# Reading an antibody interface on a NIL domain

A lone tryptophan, set in a β-strand, is the landmark of this site on a NIL domain-containing protein from Armatimonadota. The binder is an antibody Fv. Every structure and binding effect described here is a computed estimate that only experiments could confirm.

Target sequence: MALERYTLTFNTLMRNQPILYNLGKKYRLIVTLEKANLSDEAGWVQVAFNGDPDEIQRAVADLNTMGVFVTPIELAPIS

Starting Fv: VH: QITLKESGPTLVKPTQTLTLTCTVSGFSVADYFIHWIRQPPGKALEWLGVILRYDIKQYNAAFMSRLTITKDNSKNQVVLTMNNMDPVDTATYYCARLPVLEGYGMYWGQGTLVTVSS VL: DIQMTQSPSSLSASVGDRVTITCKASQDIFENLAWYQQKPGKAPKLLIYDASTRATGVPDRFSGSGYGTDFTFTISSLQPEDIATYFCQQYLITPLTFGQGTKLEIK

The predicted pose of the binder on its target:
């Protein structure tokens, strides 16, 4: 089980699609919304994907083909 | 102390493949992202790509056809391979840990100048 | 790709002066902007992230502001050790992109 975080950035055309719901339905991943910043024109969300690394990679590829920009986020230093 | 150090050839001929190794001390490459970034002389920094904790990779599309980033957790090393080098690829190459969203733990290697010429 | 246009390309100022550098993003990056200091022969050092938050250990004279596409970096009272090149960087969308830099000199 891997845990990776991403900023997902999208425009108005993607705002009316249930992107996170569809990912959770299509892939064997737990998808958690952690932060969001939305405007009328665009937005970004920070999400965590928990699951197999191959599933995470497929979900990221799927998001890219939908025109969602995917930027990996690194957490703060080790405990 | 945390350090990253780039090593490899400093002179490469056009069409050859560049291989650079980032050797990391003070943290495990299994636990952190490693980015590769370059700076052509007198120009802006260019992001090449990143390798995440689980061998997940993301590349700058401009370089994606000739760029490979791999890692060896047992050696604590990350390797950049760039095919078909051209004189425009002359730059200082850096490996770095860049957790910008969290604002801390940013570490860059010293960089290594790679010159591509016949 | 998001282009980062930085101005001026070079700047000469006296110790004690207020210095202002601007950075413009080609599209809305919200607050996802960092400022770096790079001295000759050295790797960049993070000064500001999230447009306005100083990194740990960075002196109060360094500050940043802005949101969206237009961002400003300020040194309130220039010190001799501040000779460097300064870059902005966006981190909303990969590829991560950088301004071309502003070379700051003491006159």
């Amino acid at each position: 089980m891997a845990l990776e975080r991403y900023t997902l950035t999208f425009n108005t055309l993607m705002r009316n699609q249930p992107i996170l719901y569809n990912l959770g339905k299509k892939y064997r991943l737990i998808v958690t919304l952690e932060k969001a910043n939305l405007s009328d024109e665009a937005g970004w969300v920070q999400v965590a994907f928990n699951g197999d690394p191959d599933e995470i990679q497929r979900a990221v590829a799927d998001l890219n083909t939908m025109g969602v920009f995917v930027t990996p986020i690194e957490l703060a230093p080790i405990s | 102390q945390i350090t990253l150090k780039e090593s490899g050839p400093t002179l490469v001929k056009p069409t050859q493949t560049l291989t650079l190794t980032c050797t990391v001390s003070g943290f495990s490459v299994a636990d952190y992202f490693i980015h590769w970034i370059r700076q052509p002389p007198g120009k802006a920094l260019e992001w090449l790509g990143v390798i995440l904790r689980y061998d997940i990779k993301q590349y700058n599309a401009a370089f994606m056809s000739r760029l490979t980033i791999t890692k060896d957790n047992s050696k604590n090393q990350v390797v950049l391979t760039m095919n078909n080098m051209d004189p425009v690829d002359t730059a200082t190459y850096y490996c770095a840990r860049l957790p910008v969203l969290e604002g801390y733990g940013m570490y860059w290697g010293q960089g290594t100048l790679v010159t591509v010429s016949s | 790709d998001i282009q980062m246009t930085q101005s001026p390309s070079s700047l000469s100022a006296s110790v004690g002066d207020r210095v202002t550098i601007t950075c413009k993003a080609s599209q809305d990056i919200f607050e996802n902007l960092a400022w770096y200091q790079q001295k000759p022969g050295k790797a960049p050092k993070l000064l500001i992230y999230d447009a306005s938050t100083r990194a740990t250990g960075v002196p109060d004279r360094f500050s940043g502001s802005g949101y969206g596409t237009d961002f400003t970096f300020t040194i309130s009272s220039l010190q001799p050790e501040d000779i460097a090149t300064y870059f902005c960087q966006q981190y909303l969308i990969t590829p991560l992109t950088f301004g071309q830099g502003t070379k700051l000199e003491i006159k």

Numbering runs sequentially along each chain and follows no antibody scheme. In the starting model, the light chain covers target Trp44, Thr9 and Thr71, while the heavy chain lies across target Glu4, Pro72 and Glu74. Each variant is made from, and compared with, the incumbent, the best design so far.

## The loops around target Trp44 and Glu4

Q: What happens with heavy Arg97Leu and light Phe30Tyr/Ile93Thr?

A: The variant is predicted to diminish binding greatly. In the incumbent, heavy Arg97 grazes target Glu74, light Phe30 rests on target Asn37, Ala42 and Trp44, and light Ile93 covers target Thr9 and Phe69. No reliable pose emerges for the variant, so the cause is unresolved.

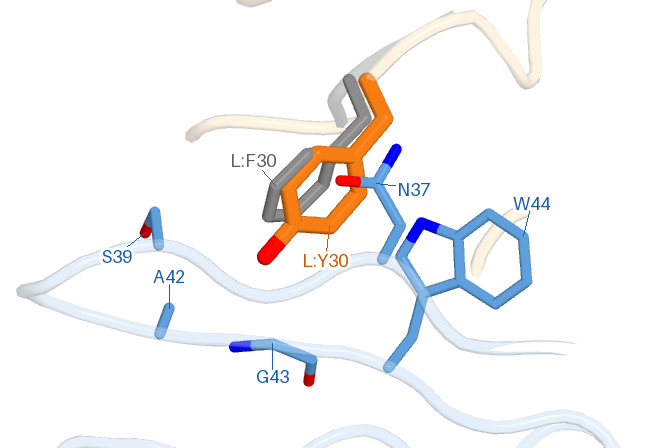
Light Phe30Tyr is overlaid on the earlier pose near target Asn37, Ala42 and Trp44, with the old side chain gray, the new one orange and target residues blue. These views use one predicted model apiece and draw its polar contacts as dashes; a bond that most other predictions lack is treated as absent in the text.

Q: How does heavy Leu52Arg/Leu98Lys with light Leu92Ile fare?

A: The modelled interaction gets much weaker, and its geometry is uncertain. Heavy Leu52 normally fits against target Glu4, Tyr6 and Pro72, heavy Leu98 brushes target Glu74, and light Leu92 meets target Thr9 and Trp44. Despite the nearby glutamates, long cationic side chains may be hard to accommodate here.

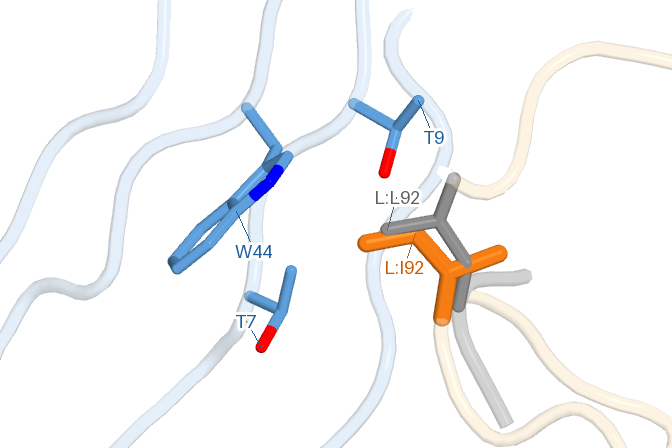
Light Leu92Ile appears beside target Thr7, Thr9 and Trp44.

Q: What follows from heavy Tyr54Ala/Ile56Thr and light Thr94Arg?

A: They are predicted to be strongly deleterious, with no dependable pose. The heavy mutations shrink side chains that cover target Pro53, Ile56 and Gln57 on a helix. Light Thr94 sits against target Thr71 and hydrogen-bonds to it through its backbone, an arrangement arginine might crowd.

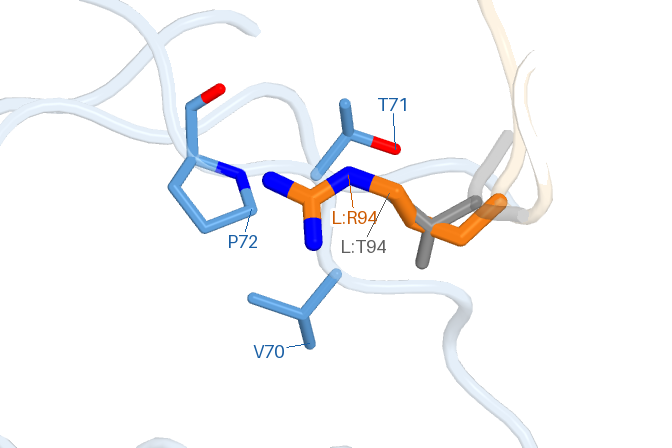
Light Thr94Arg is shown with target Val70, Thr71 and Pro72.

Q: What is the effect of heavy Arg53Asn/Glu102Trp with light Ile93Phe?

A: The set is predicted to destabilize the complex severely. Heavy Arg53 forms a salt bridge with target Glu4 that neutral asparagine cannot reproduce. The other mutations add bulk where heavy Glu102 meets target Leu75 and light Ile93 meets target Phe69. Lost charge or crowding could be responsible, but the new contacts cannot be placed.

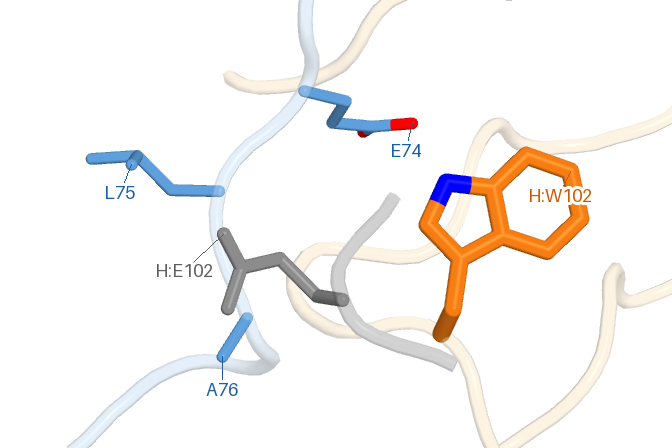
Heavy Glu102Trp is superimposed on the earlier pose by target Glu74, Leu75 and Ala76.

Q: What do heavy Phe33Tyr/Pro99Asn and light Phe30Tyr do?

A: They are predicted to boost binding, and this variant becomes the incumbent. Heavy Tyr33, in CDR-H1, keeps the packing on target Pro72, Ile73 and Glu74. It gives up a backbone hydrogen bond to target Glu74 but bonds to target Glu4 and the backbone of target Arg5. The backbones of heavy Arg53 and Tyr54 also gain bonds to target Glu4.

Heavy Asn99 only skims target Glu74, as proline does, and light Tyr30 retains only the packing on target Trp44. The hydroxyl of heavy Tyr33 plausibly helps by reaching polar partners from a well-seated ring, although no mutation is tested alone.

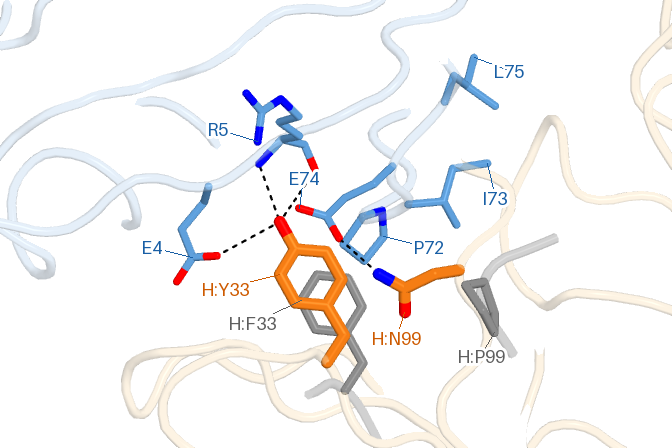
Heavy Phe33Tyr/Pro99Asn is drawn with target Glu4, Arg5 and Pro72 through Leu75.

## CDR-H2 and its neighbours around target Pro72

Q: How does the design respond to heavy Leu52Tyr and light Thr94Trp?

A: The modelled interaction gets far weaker. Heavy Leu52 and light Thr94 lie against adjacent target residues, Pro72 and Thr71 respectively. Large rings may prevent that close approach, though there is no trustworthy pose to confirm a clash.

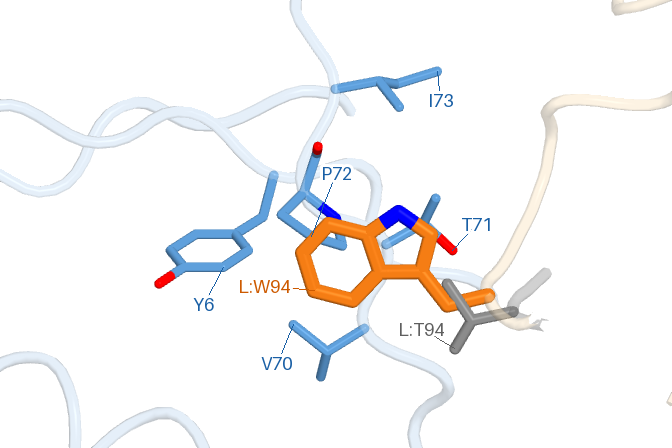
Light Thr94Trp is laid onto the earlier pose near target Tyr6, Thr71 and Pro72.

Q: What comes of heavy Leu52Ala/Arg53Trp with light Glu31Thr?

A: This combination is predicted to diminish binding sharply, leaving the pose undefined. Alanine offers target Tyr6 and Pro72 less surface than leucine, and tryptophan cannot form the salt bridge to target Glu4. The hydrogen bond from light Glu31 to target Asn37 is also at risk. Any relief of repulsion between heavy Arg53 and target Arg5 appears insufficient.

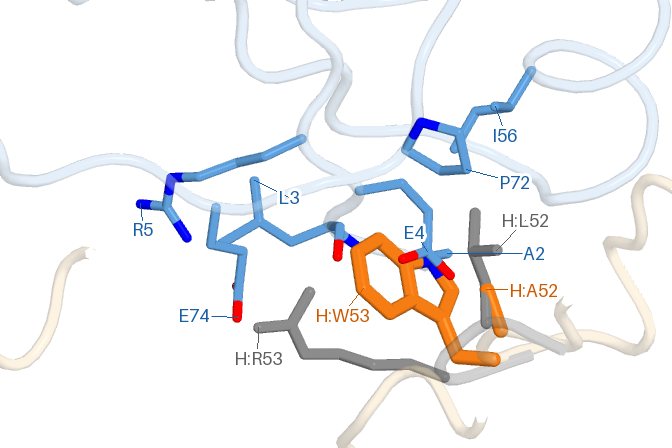
Heavy Leu52Ala/Arg53Trp is overlaid on the earlier pose beside target Glu4, Arg5 and Pro72.

Q: What about heavy Gln58Arg/Leu101Glu?

A: The pair is predicted to be highly deleterious and cannot be positioned reliably. In the incumbent, heavy Gln58 bonds to the backbone of target Val70 and leans on target Pro72, while heavy Leu101 touches target Glu74. A new carboxylate may repel that glutamate, and the arginine may carry its own cost.

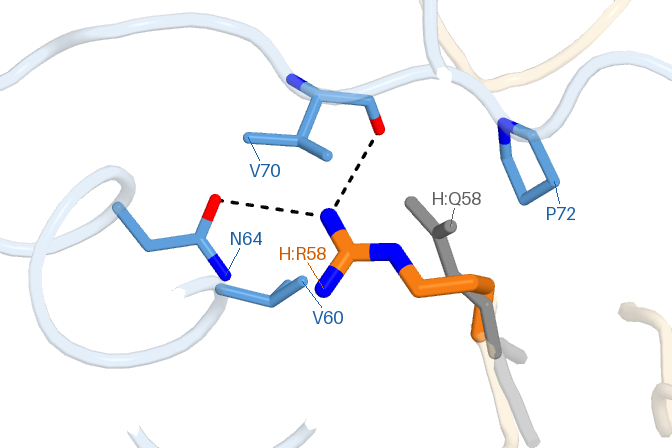
Heavy Gln58Arg is seen among target Val60, Asn64, Val70 and Pro72.

Q: Where do heavy Gln58Met and light Leu92Ser lead?

A: They are predicted to destabilize the complex greatly. Heavy Met58 nestles among target Tyr6, Val60, Val70 and Pro72 but loses glutamine's hydrogen bond. Light Ser92 keeps its backbone bond to target Thr71 while surrendering leucine's contact with target Thr9 and Trp44. Elsewhere, some heavy-chain bonds to target Glu4 and Arg5 vanish as other contacts form. The added packing apparently cannot repay the losses.

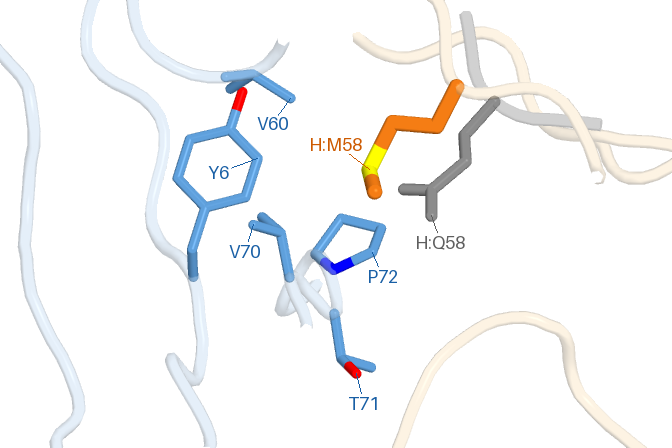
Heavy Gln58Met is displayed with target Tyr6, Val60, Val70 and Pro72.

## The heavy chain at the target's two ends

Q: What results from heavy Tyr33Arg/Leu101Ile with light Ile93Leu?

A: The modelled interaction gets much weaker, with no settled pose. Arginine could in principle pair with target Glu4 or Glu74, but it lacks the ring that heavy Tyr33 lays across target Pro72 and Ile73. The other mutations alter branching next to target Glu74 and Phe69 and may also contribute.

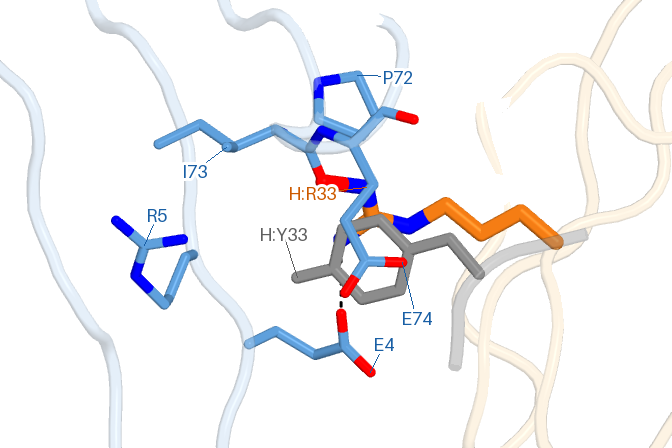
Heavy Tyr33Arg is pictured with target Glu4, Pro72, Ile73 and Glu74.

Q: How do heavy Val100Ser and light Glu31Gln compare with the incumbent?

A: They are predicted to diminish binding. Heavy Val100 makes a backbone-to-backbone bond with target Glu74 and touches target Leu75, while light Glu31 bonds to target Asn37. Neither replacement holds a lasting contact. Serine has the same backbone groups as valine, so the lost bond suggests a shift in CDR-H3.

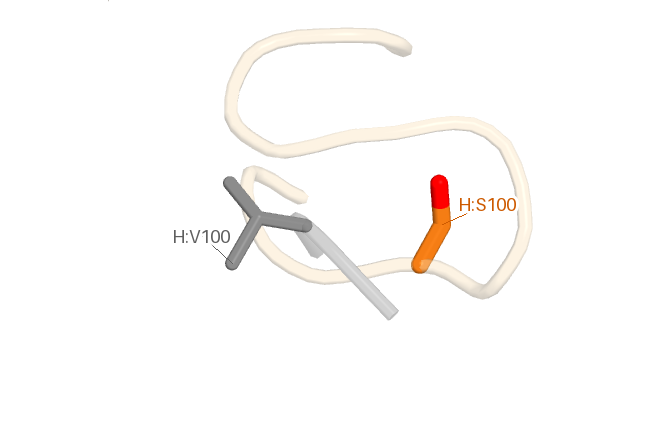
Heavy Val100Ser is shown with the old binder laid onto the new pose and no target residue near enough to draw.

Q: What does heavy Tyr54His/Gln58Arg do?

A: It is predicted to be strongly deleterious. In this incumbent, heavy Tyr54 lies against target Ala2 and Pro53 and bonds to target Glu4 and the backbone of target Met1. Histidine shortens that reach, while arginine lengthens the side chain facing target Val70. The pose is too uncertain to separate their effects.

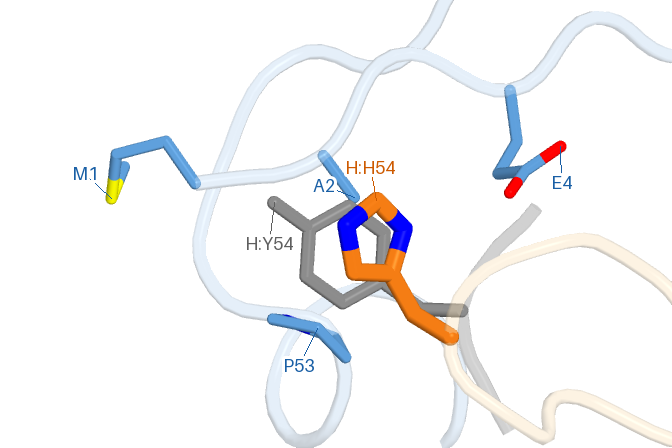
Heavy Tyr54His appears with target Met1, Ala2, Glu4 and Pro53.

## The light chain over target Trp44 and Thr71

Q: What is the outcome of light Tyr30Arg/Leu92Tyr?

A: The pair is predicted to destabilize the complex severely, and no clear binding mode remains. Both original side chains press against target Trp44. Replacing a ring with a flexible charge, and a leucine with a larger ring, may spoil the fit around the indole.

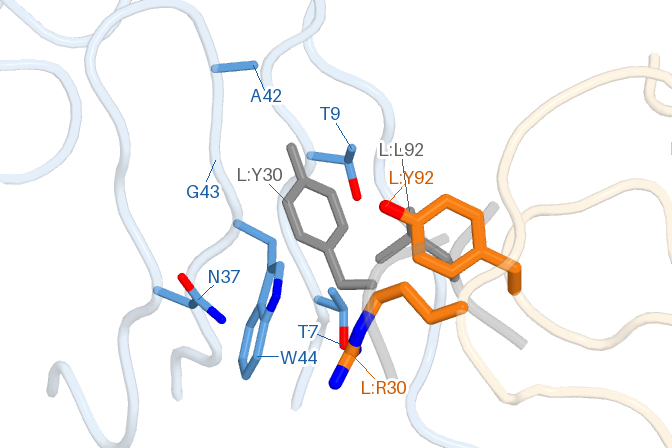
Light Tyr30Arg/Leu92Tyr is drawn near target Thr9, Asn37 and Trp44.

Q: What is the outcome of light Asn32Phe/Leu96Tyr?

A: The modelled interaction gets stronger, and both mutations pass into the new incumbent. Light Asn32 scarcely reaches target Trp44, whereas phenylalanine packs against it. Light Tyr96 likewise turns a glancing contact with target Thr71 into full packing. Heavy Asn99 settles onto target Glu74, although some hydrogen bonds disappear, including that from light Glu31 to target Asn37. The rings probably fill underused space, but their separate shares are unknown.

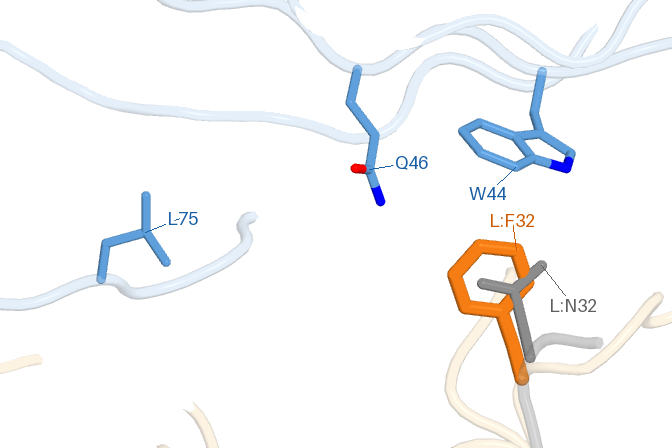
Light Asn32Phe is drawn near target Trp44, Gln46 and Leu75.

Q: What happens with heavy Tyr33Phe and light Tyr30Arg/Thr94Arg?

A: They are predicted to diminish binding greatly, without a credible pose. Phenylalanine removes the hydroxyl from heavy Tyr33, which now bonds to target Glu4 and the backbone of target Ile73. The arginines replace light residues seated on target Trp44 and Thr71. Each arginine also occurs in an earlier poor variant, so the hydroxyl's value is not isolated.

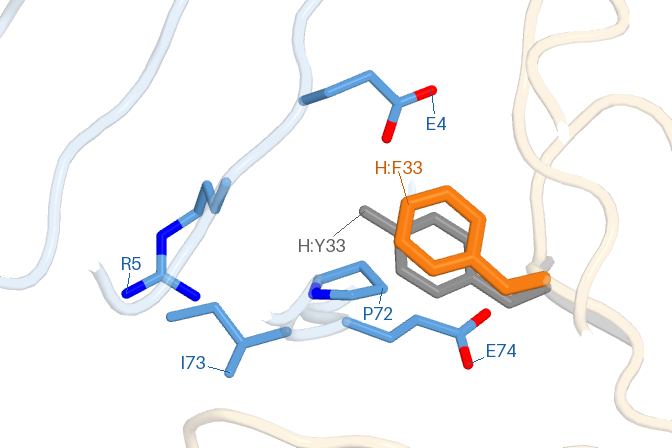
Heavy Tyr33Phe is superimposed on the earlier pose with target Glu4, Pro72, Ile73 and Glu74.

## The flanks of CDR-H2 and CDR-H3

Q: How does heavy Gln58Arg/Leu98Ala fare?

A: It is predicted to be deleterious. Heavy Arg58 preserves glutamine's bond to the backbone of target Val70 and its contact with target Pro72. Heavy Ala98 rests on target Glu74, which leucine only brushes. These contacts do not explain the decline.

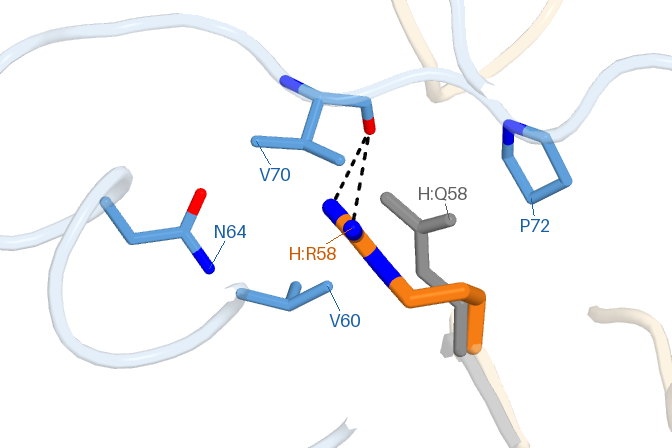
Heavy Gln58Arg is shown beside target Val60, Asn64, Val70 and Pro72.

Q: What does heavy Tyr54His/Gln58Arg do on the present incumbent?

A: The modelled interaction gets weaker, by a smaller margin than with the previous incumbent. Like the residues they replace, heavy His54 contacts target Ala2 and Pro53, and heavy Arg58 engages target Val70 and Pro72. The contacts reveal no cause, although partly burying arginine's charge is one possibility.

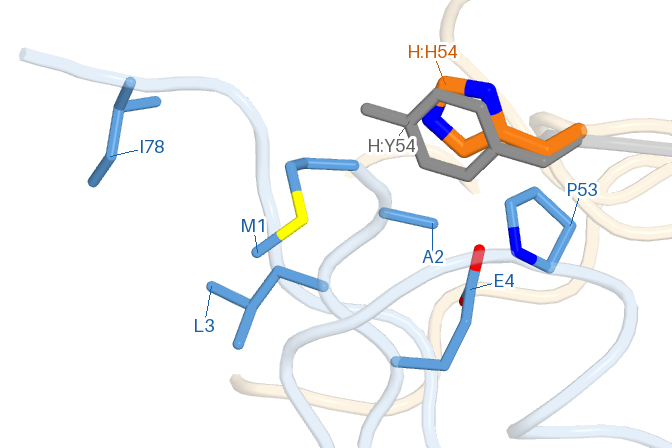
Heavy Tyr54His is pictured with target Met1 through Glu4, Pro53 and Ile78.

Q: What follows from heavy Tyr54His/Val100Thr?

A: The pair is predicted to be about neutral, and the incumbent stays. Histidine again keeps tyrosine's packing on target Ala2 and Pro53. Heavy Val100 has no persistent target contact in this incumbent, and threonine gains none. The apparent tolerance of histidine points toward heavy Gln58Arg as the liability in the preceding variant.

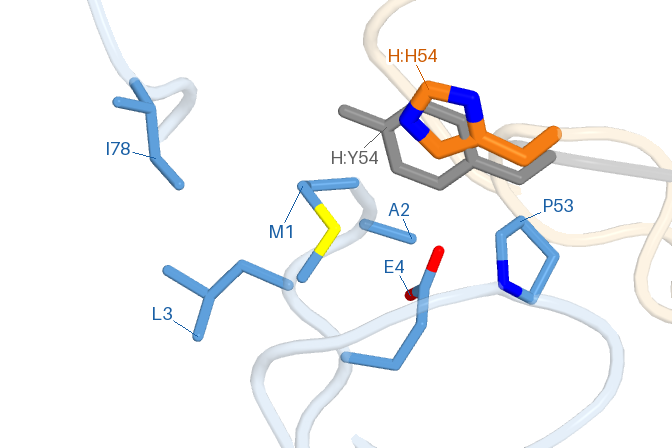
Heavy Tyr54His is seen near target Ala2, Glu4, Pro53 and Ile78.

## The whole interface

The best design overall carries heavy Phe33Tyr/Pro99Asn and light Phe30Tyr/Asn32Phe/Leu96Tyr. Together these are predicted to boost binding greatly over the start, with moderate confidence in the modelled interface.

Final Fv: VH: QITLKESGPTLVKPTQTLTLTCTVSGFSVADYYIHWIRQPPGKALEWLGVILRYDIKQYNAAFMSRLTITKDNSKNQVVLTMNNMDPVDTATYYCARLNVLEGYGMYWGQGTLVTVSS VL: DIQMTQSPSSLSASVGDRVTITCKASQDIYEFLAWYQQKPGKAPKLLIYDASTRATGVPDRFSGSGYGTDFTFTISSLQPEDIATYFCQQYLITPYTFGQGTKLEIK

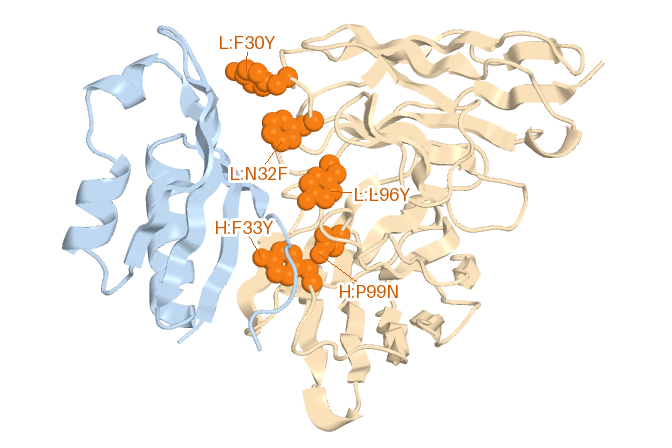
The final complex shows the target in pale blue and the binder in pale orange, with side chains that differ from the start as orange spheres.

On the light chain, the predictions favor aromatic and aliphatic cover for target Trp44, supplied by light Tyr30, Phe32 and Leu92. Light Ile93 provides nonpolar contact with target Thr9 and Phe69. Target Thr71 is held by backbone hydrogen bonds from light Leu92 and the compact light Thr94, with the ring of light Tyr96 alongside.

On the heavy chain, they favor tyrosine at position 33, which combines packing along target Pro72 to Glu74 with a hydrogen bond to target Glu4. Heavy Arg53 supplies the positive charge for target Glu4, heavy Leu52 and Ile56 give medium-sized nonpolar surfaces, and heavy Gln58 offers a neutral donor to the backbone of target Val70. Either tyrosine or histidine appears workable at heavy position 54.

Because mutations come in groups, the cautions are inferences. The predictions favor avoiding arginine at heavy positions 33, 52 and 58 and light positions 30 and 94, keeping the salt bridge, and preserving the size of well-packed leucines. New rings look most useful where a smaller side chain only just reaches the target.